# Nanobody mutations against Nitrospirota BamD

The target was outer membrane protein assembly factor BamD from Nitrospirota, possibly a single domain of it.

Target sequence: MFSLCLFLLLFGCGNPEAKSKELYGTAQFEEQQRNFKHARQLYEQIVKEYPNTETAKQAETRLRELEGK

Starting nanobody (both chains numbered sequentially): QVQLVESGGGLVQPGGSLRLSCAASGSNFSSKNHGWYRQAPGKQRELVAHIFTSGKALYADSVKGRFTISRDNAKNTVYLQMNSLKPEDTAVYYCNEVDVDDVGPGPRGYLGSGSWGQGTQVTVSS

Structure prediction before any mutation:
């Protein structure tokens, strides 16, 4: 069974840049709740799933800033 | 330039409900993210709820299941429905508006970095 996300990508699954920005905002929300492990996971997800976006560059920068936290 | 005006606060008994409104002007409301923060006396301002342009909502753990954020783009208004209120919810509640293009690193890239209203007092006491 194809995943729903993979299926939607083949048939016009939303705006990837907008989705990556929403994930970034979610990660920031988690940081403000002090859920740093989950925030890191979300930033890593952005880098893996949207690697050639401005949002991915921002997520990489934020991951480096969070080292040692 | 951007103005945010909160209303709907007041005095309510524990277990009661209030609905806060935040009317926005001077910006393209539908293209922005919105949030509610609160600050109790002697405490730091804390995040309560956030709503993205997509309609997806996030909630602080302390209010999940009790509070609901929503927005009406036709009225340039964001709402916070507060149910099952507790004395711990007593605070000044602030509306916040953040540009979706400012999600990058630095001050502009953090939730709560945009424009703020003047706040509305919510008091939960018997």

All structures and binding effects described here were computed, not measured.

## 1. Thr53Ile/Leu58Met/Tyr110Gln

In the starting nanobody, the initial template, CDR2's Thr53 had no stable contact, Leu58 rested on target Thr26 and Phe29, and CDR3's Tyr110 grazed target Gln28. The mutant ranked worse in the prediction and was dropped. It gave no reliable pose, leaving the cause unknown.

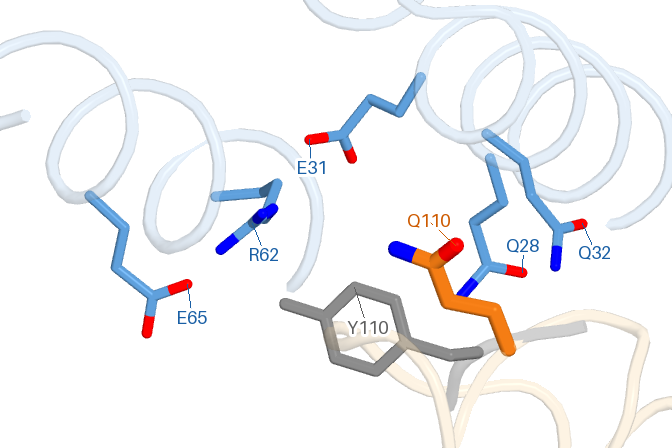
Tyr110Gln near target Gln28 and Gln32, with the old side chain gray, the new one orange and target residues blue. The close-ups each come from a single predicted structure, whose polar contacts are dashed; the description keeps to bonds found in a majority of the models.

## 2. Phe52Leu/Ser54Ile/Gly104Ser

In CDR2, Phe52 lay against target Glu22 and Gly25, and Ser54 hydrogen-bonded to Glu22. CDR3's Gly104 skimmed target Tyr24 and Gln58. This mutant came out far behind in the prediction. Its placement was uncertain, though losing both a ring and a hydroxyl beside Glu22 was a plausible cost.

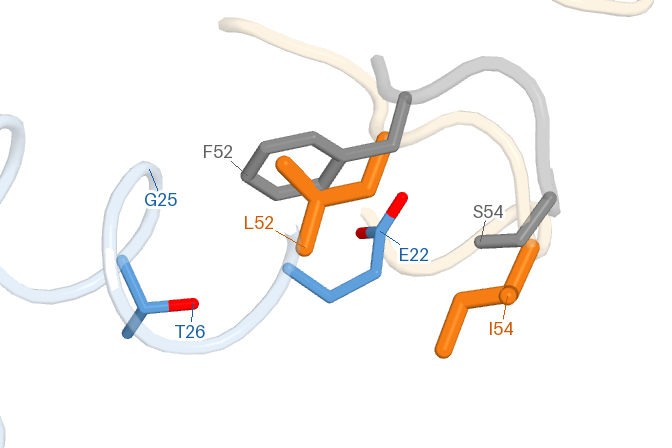
Phe52Leu and Ser54Ile with target Glu22, Gly25 and Thr26.

## 3. Gly104Arg/Gly109Ser

Both CDR3 glycines made only glancing contact, Gly104 with target Tyr24 and Gln58, and Gly109 with Gln28. The predicted ranking hardly moved, so the template stayed. Ser109 packed against target Gln28 and hydrogen-bonded to Gln32, while Arg104 just brushed Tyr24 and Gln28. The added contacts brought no evident net benefit.

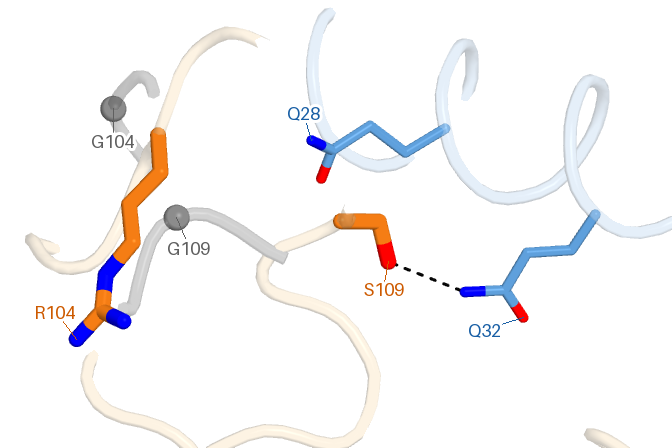
Gly109Ser and Gly104Arg with target Gln28 and Gln32, the old binder overlaid on the new pose.

## 4. Phe52Arg/Val103Phe

Phe52 covered target Glu22 and Gly25, and CDR3's Val103 leaned on target Lys21. The pair was expected to hurt binding severely, and no dependable pose emerged. Arginine may have been a poor substitute for a flat ring against the helix, or phenylalanine too bulky at 103.

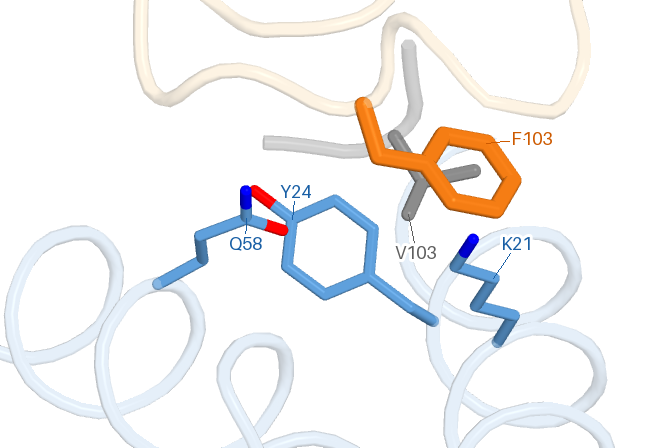
Val103Phe with target Lys21, Tyr24 and Gln58.

## 5. Lys56Thr

CDR2's Lys56 packed against target Glu22. The mutant drew level with the template in silico and was not kept. Thr56 hydrogen-bonded to Glu22, and framework Asp61 gained a hydrogen bond to target Asn35. The lysine's positive charge therefore seemed dispensable, despite the neighboring acid.

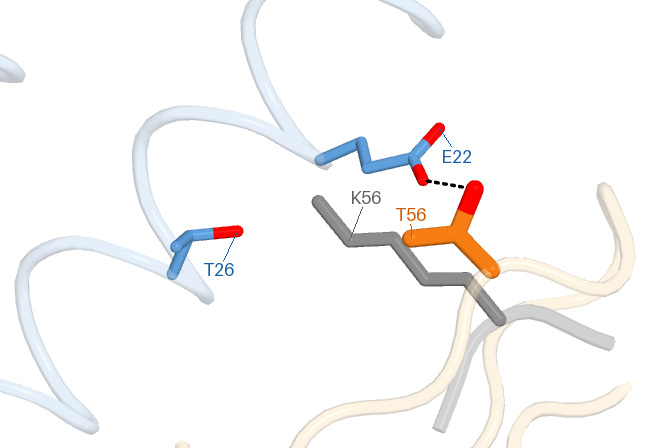
Lys56Thr with target Glu22 and Thr26.

## 6. Leu58Lys/Leu111Asn

These leucines both touched target Phe29, with Leu58 also meeting Thr26 and CDR3's Leu111 meeting Gln28. The mutant ranked far lower computationally and could not be placed with confidence. Swapping two hydrophobic neighbors of an aromatic ring for polar ones probably weakened that patch, although neither swap was tested alone.

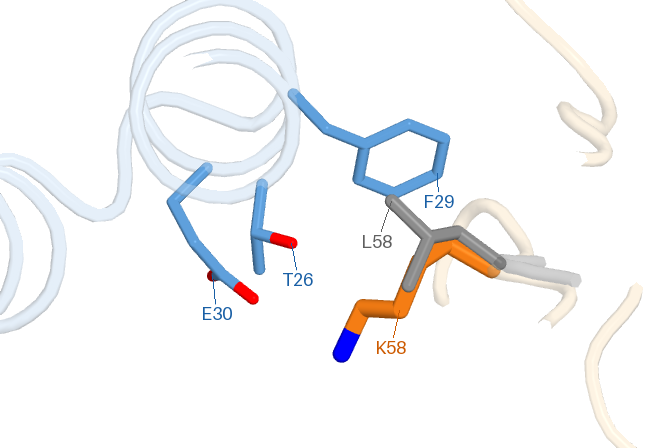
Leu58Lys with target Thr26, Phe29 and Glu30.

## 7. Ser54Tyr/Pro105Ile

Ser54 supplied a hydrogen bond to target Glu22, and CDR3's Pro105 sat against target Gln58. The mutant underperformed badly in silico, again without a trustworthy pose. Tyrosine may have been too long to reproduce serine's bond, or the loop may have needed proline's rigidity.

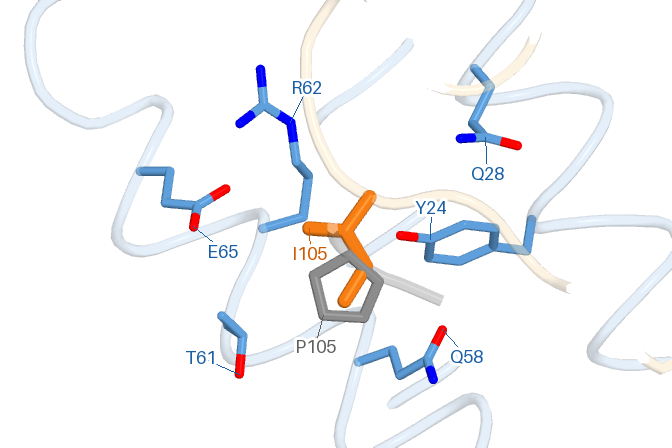
Pro105Ile with target Tyr24, Gln28, Gln58 and Arg62.

## 8. Leu58Met/Val103Ile/Tyr110Gln

Leu58 contacted target Thr26 and Phe29, Val103 contacted Lys21, and Tyr110 only grazed Gln28. This combination came out ahead in the prediction and became the template.

Met58 reached further, to target Glu30, the Ile103 backbone hydrogen-bonded to Lys21, and Gln110 remained peripheral. Binder Phe52 and Lys56 picked up target Thr26, and the Gly104 backbone bonded to Gln28, although Asp101 lost its salt bridge to Lys21. Mutant 1 had carried Thr53Ile in place of Val103Ile, which suggested that Ile103 helped seat CDR3, without proving it.

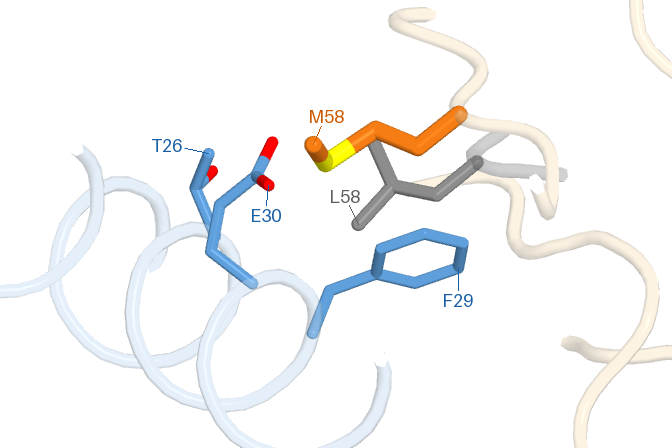
Leu58Met with target Thr26, Phe29 and Glu30.

## 9. Val100Ile/Ile103Gln

In CDR3, Val100 lightly touched target Lys21, to which the Ile103 backbone was hydrogen-bonded. The mutant ranked much worse in the prediction. Ile100 stayed marginal, and Gln103 packed against Lys21 without the bond. Binder Gly104 and Gly109 lost their backbone bonds to target Gln28, and Phe52 left Thr26. A branched hydrophobe at 103 may have been holding the loop in position.

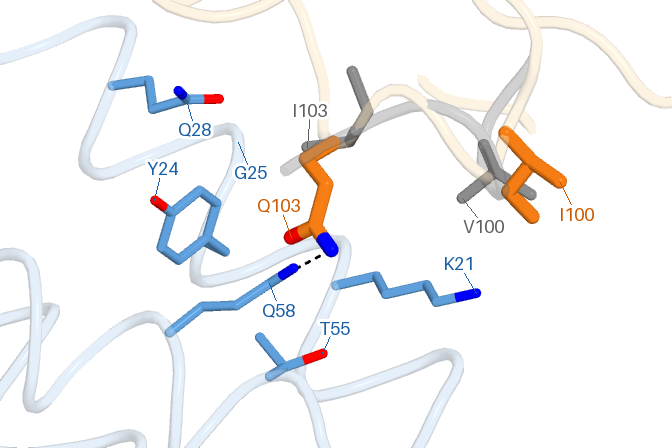
Ile103Gln and Val100Ile with target Lys21, Tyr24, Gly25 and Gln28.

## 10. Phe52Leu/Ser54Gly/Leu111Ile

Phe52 spanned target Glu22, Gly25 and Thr26, and Ser54 bonded to Glu22. Leu111 lay on target Gly25 and Phe29, with backbone hydrogen bonds to Gln28 and Gln32. Together the mutations were expected to hurt considerably.

Leu52 retained only Glu22, Gly54 made no lasting contact, and Ile111 packed against Gln28 and Phe29 without the backbone bonds. Binder residues 103 to 105 also lost interactions. Both loops appeared to loosen, which the restored Asp101 salt bridge did not offset.

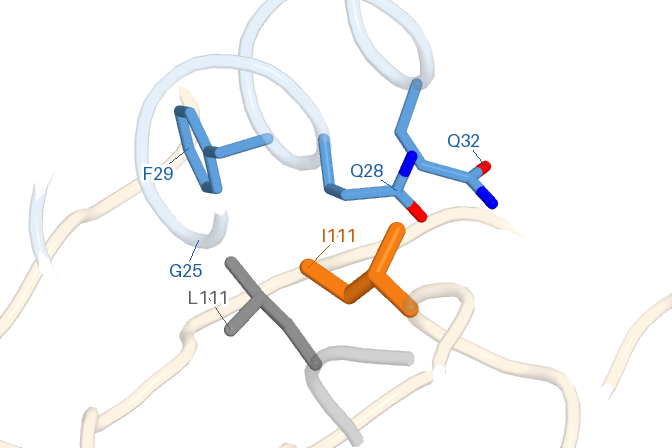
Leu111Ile with target Gly25, Gln28, Phe29 and Gln32.

## 11. Ser54Thr/Leu111Tyr

Ser54 bonded to target Glu22, while Leu111 combined packing on Gly25 and Phe29 with backbone bonds to Gln28 and Gln32. The mutant fell behind in the prediction. Thr54 preserved its bond, and Tyr111 packed broadly and bonded to the target's Gly25 backbone. However, binder residues 103, 109 and 111 lost their own backbone bonds, suggesting that the larger ring displaced CDR3.

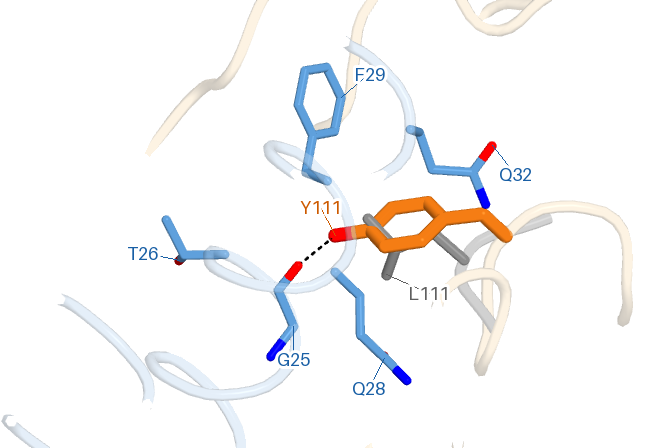
Leu111Tyr with target Gly25, Gln28, Phe29 and Gln32.

## 12. Met58Asp/Asp101Ile/Gly109Ser

Met58 lay across target Thr26, Phe29 and Glu30. Asp101 skimmed target Lys21, and the Gly109 backbone bonded to Gln28. In silico, the mutant underperformed by a wide margin.

Ile101 and Ser109 behaved like their predecessors. Asp58 hydrogen-bonded to Thr26 and still touched Phe29, but no longer Glu30, while binder Ile103 and Leu111 lost backbone bonds to Lys21 and Gln28, respectively. A short carboxylate beside an aromatic ring and another acid was the likeliest liability.

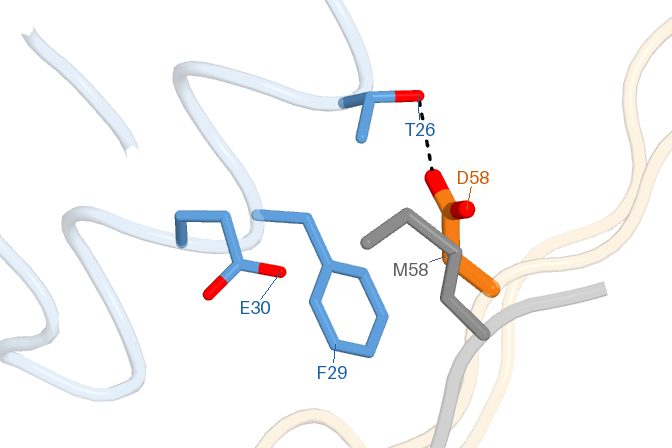
Met58Asp with target Thr26, Phe29 and Glu30.

## 13. Tyr59Gln

CDR2's Tyr59 had only a faint contact with target Phe29. The mutation was expected to help and joined the template. Gln59 was just as peripheral, but framework Leu47 packed against target Gln32, and Asp61 hydrogen-bonded to Asn35 and, through its backbone, to Gln33. Removing the ring may have let the framework settle closer. The Asn35 bond alone was an unlikely explanation, since mutant 5 had gained it without benefit.

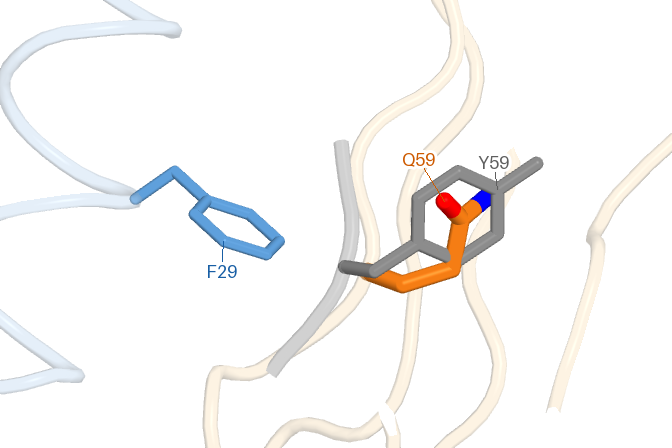
Tyr59Gln with target Phe29.

## 14. Phe52Trp/Leu111Gly

Phe52 covered target Glu22, Gly25 and Thr26. Leu111 packed against target Gly25, Gln28 and Phe29 and made backbone bonds to Gln28 and Gln32. The mutant ranked far lower in the prediction.

Trp52 kept the same partners, but Gly111 disengaged. Binder residues 103 to 105 lost interactions, and binder Arg108 came close to the like charge of target Arg62. This pointed to Leu111 as an anchor for CDR3, without clearing tryptophan.

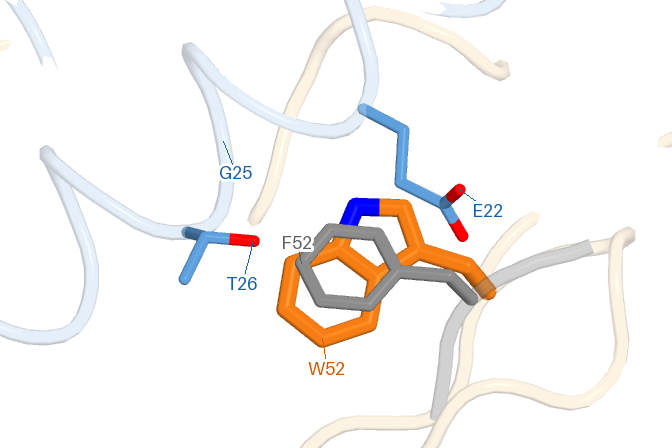
Phe52Trp with target Glu22, Gly25 and Thr26.

## 15. Thr53Ile

Thr53 had no persistent partner on the target. The computed ranking was essentially unchanged, and the template was retained. Ile53 made no stable contact either, consistent with a side chain lying outside the interface.

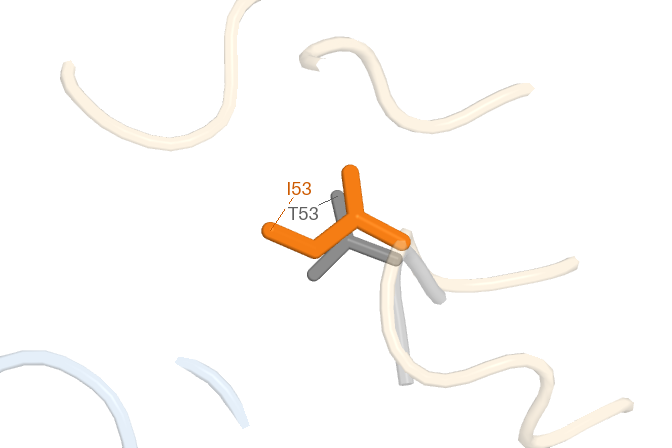
Thr53Ile, with no target residue near enough to draw.

## 16. Gly104Asn

The Gly104 backbone hydrogen-bonded to target Gln28. Its replacement ranked worse in the prediction. Asn104 merely brushed target Tyr24, Gln28 and Gln58. Binder Ile103 traded its backbone bond for packing on Lys21 and Tyr24, and the Asp101 salt bridge returned. Glycine probably suited the bonded loop conformation, which could explain why arginine was tolerated in mutant 3, before that Gln28 bond had formed.

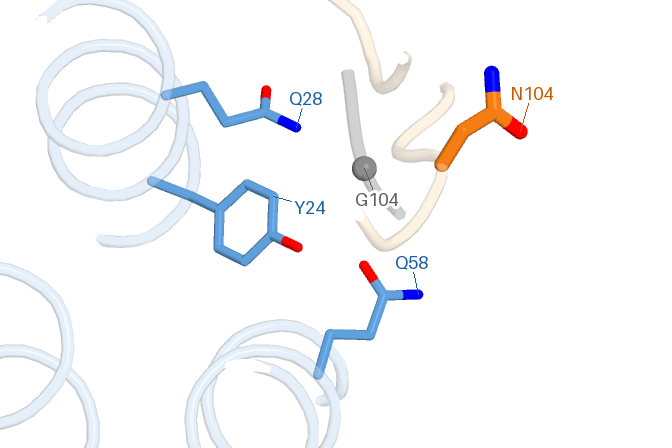
Gly104Asn with target Tyr24, Gln28 and Gln58.

## 17. Asn33Ile/Thr53Ile

Neither CDR1's Asn33 nor CDR2's Thr53 contacted the target consistently. This mutant outperformed the template in silico and replaced it.

Ile33 remained out of contact, but the Ile53 and Ser54 backbones now hydrogen-bonded to target Glu22. Binder Met58 packed against Glu30, Lys56 exchanged its earlier contacts for packing on Thr26, and Leu47 left Gln32. Since Thr53Ile alone had been neutral, the gain apparently required Asn33Ile, alone or in combination, perhaps through repositioning CDR2.

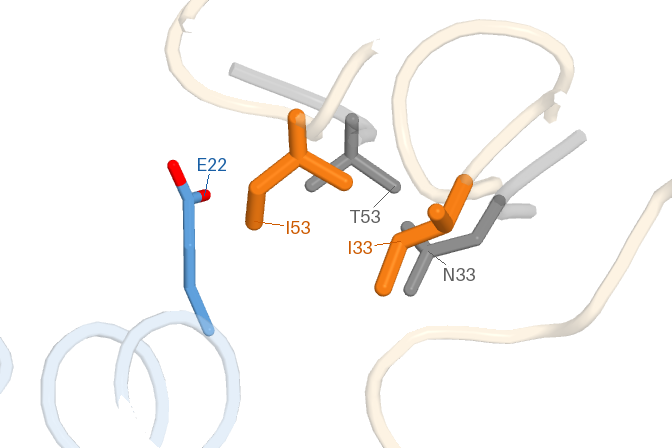
Thr53Ile and Asn33Ile with target Glu22.

## 18. Phe52Leu/Ile103Leu

Phe52 lay over target Glu22, Gly25 and Thr26. Ile103 packed against target Lys21 and Tyr24, its backbone bonded to Lys21. The mutant came out far behind in the prediction.

Leu103 kept the bond and the Tyr24 contact and added a backbone bond to Gln58. Leu52 again reached only Glu22, while binder Lys56 and Met58 lost their packing on Thr26 and Glu30, respectively. The missing ring was the stronger suspect, as every Phe52Leu mutant ranked far worse, though none isolated it.

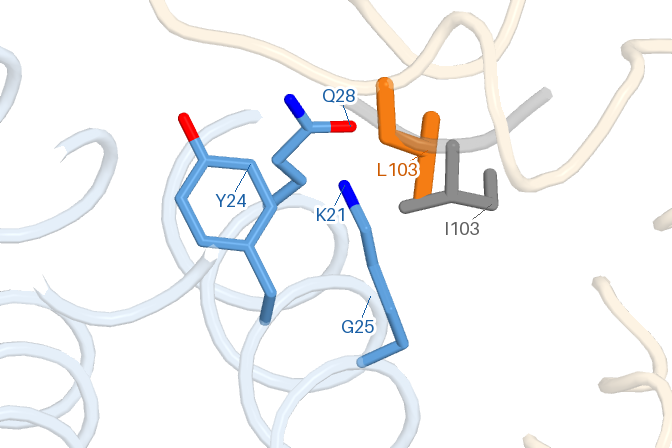
Ile103Leu with target Lys21, Tyr24, Gly25 and Gln28.

## What the predictions favored

The best design was mutant 17, carrying Asn33Ile/Thr53Ile/Leu58Met/Tyr59Gln/Val103Ile/Tyr110Gln. It ranked far above the starting nanobody in silico, with a confidently modelled interface.

Final sequence: QVQLVESGGGLVQPGGSLRLSCAASGSNFSSKIHGWYRQAPGKQRELVAHIFISGKAMQADSVKGRFTISRDNAKNTVYLQMNSLKPEDTAVYYCNEVDVDDIGPGPRGQLGSGSWGQGTQVTVSS

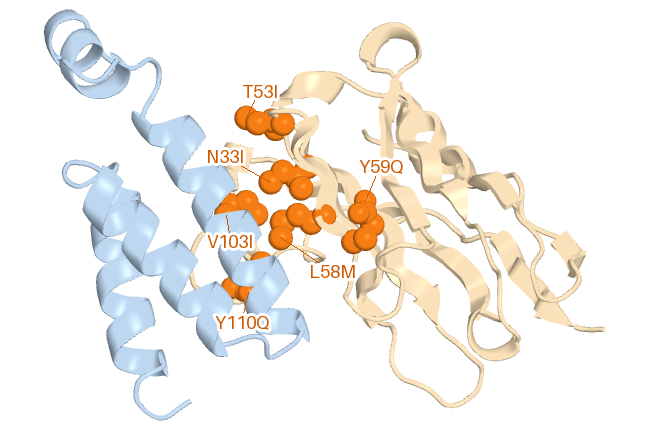
The final complex, with the target pale blue, the binder pale orange and the mutated side chains as orange spheres.

The predictions favored covering the target's helical face from Lys21 to Gln33. Target Gly25, having no side chain, left room for binder Phe52 and Leu111. Target Phe29 was surrounded by binder Leu47, His50, Met58 and Leu111. The preferred side chains were phenylalanine at 52, an uncharged hydrophobe at 58, leucine at 111 and isoleucine at 103, against target Lys21 and Tyr24.

Polar recognition relied heavily on the binder's backbone. Target Glu22 bonded to the backbones of 53 and 54 and to the small hydroxyl side chain of Ser54. Target Gln28 bonded to the backbones of Gly104, Gly109 and Leu111. At the edges, binder Asp61 met target Gln33 and Asn35, and Pro105 met Gln58. Positions with little direct contact, such as 33 and 59, also appeared able to help.

The predictions argued against losing the ring at 52, charge at 58, a polar residue at 103, and replacing Ser54, Gly104 or Leu111, though most of this evidence came from combined mutations. They did not favor regaining the salt bridge between binder Asp101 and target Lys21 at the expense of CDR3's backbone hydrogen bonds.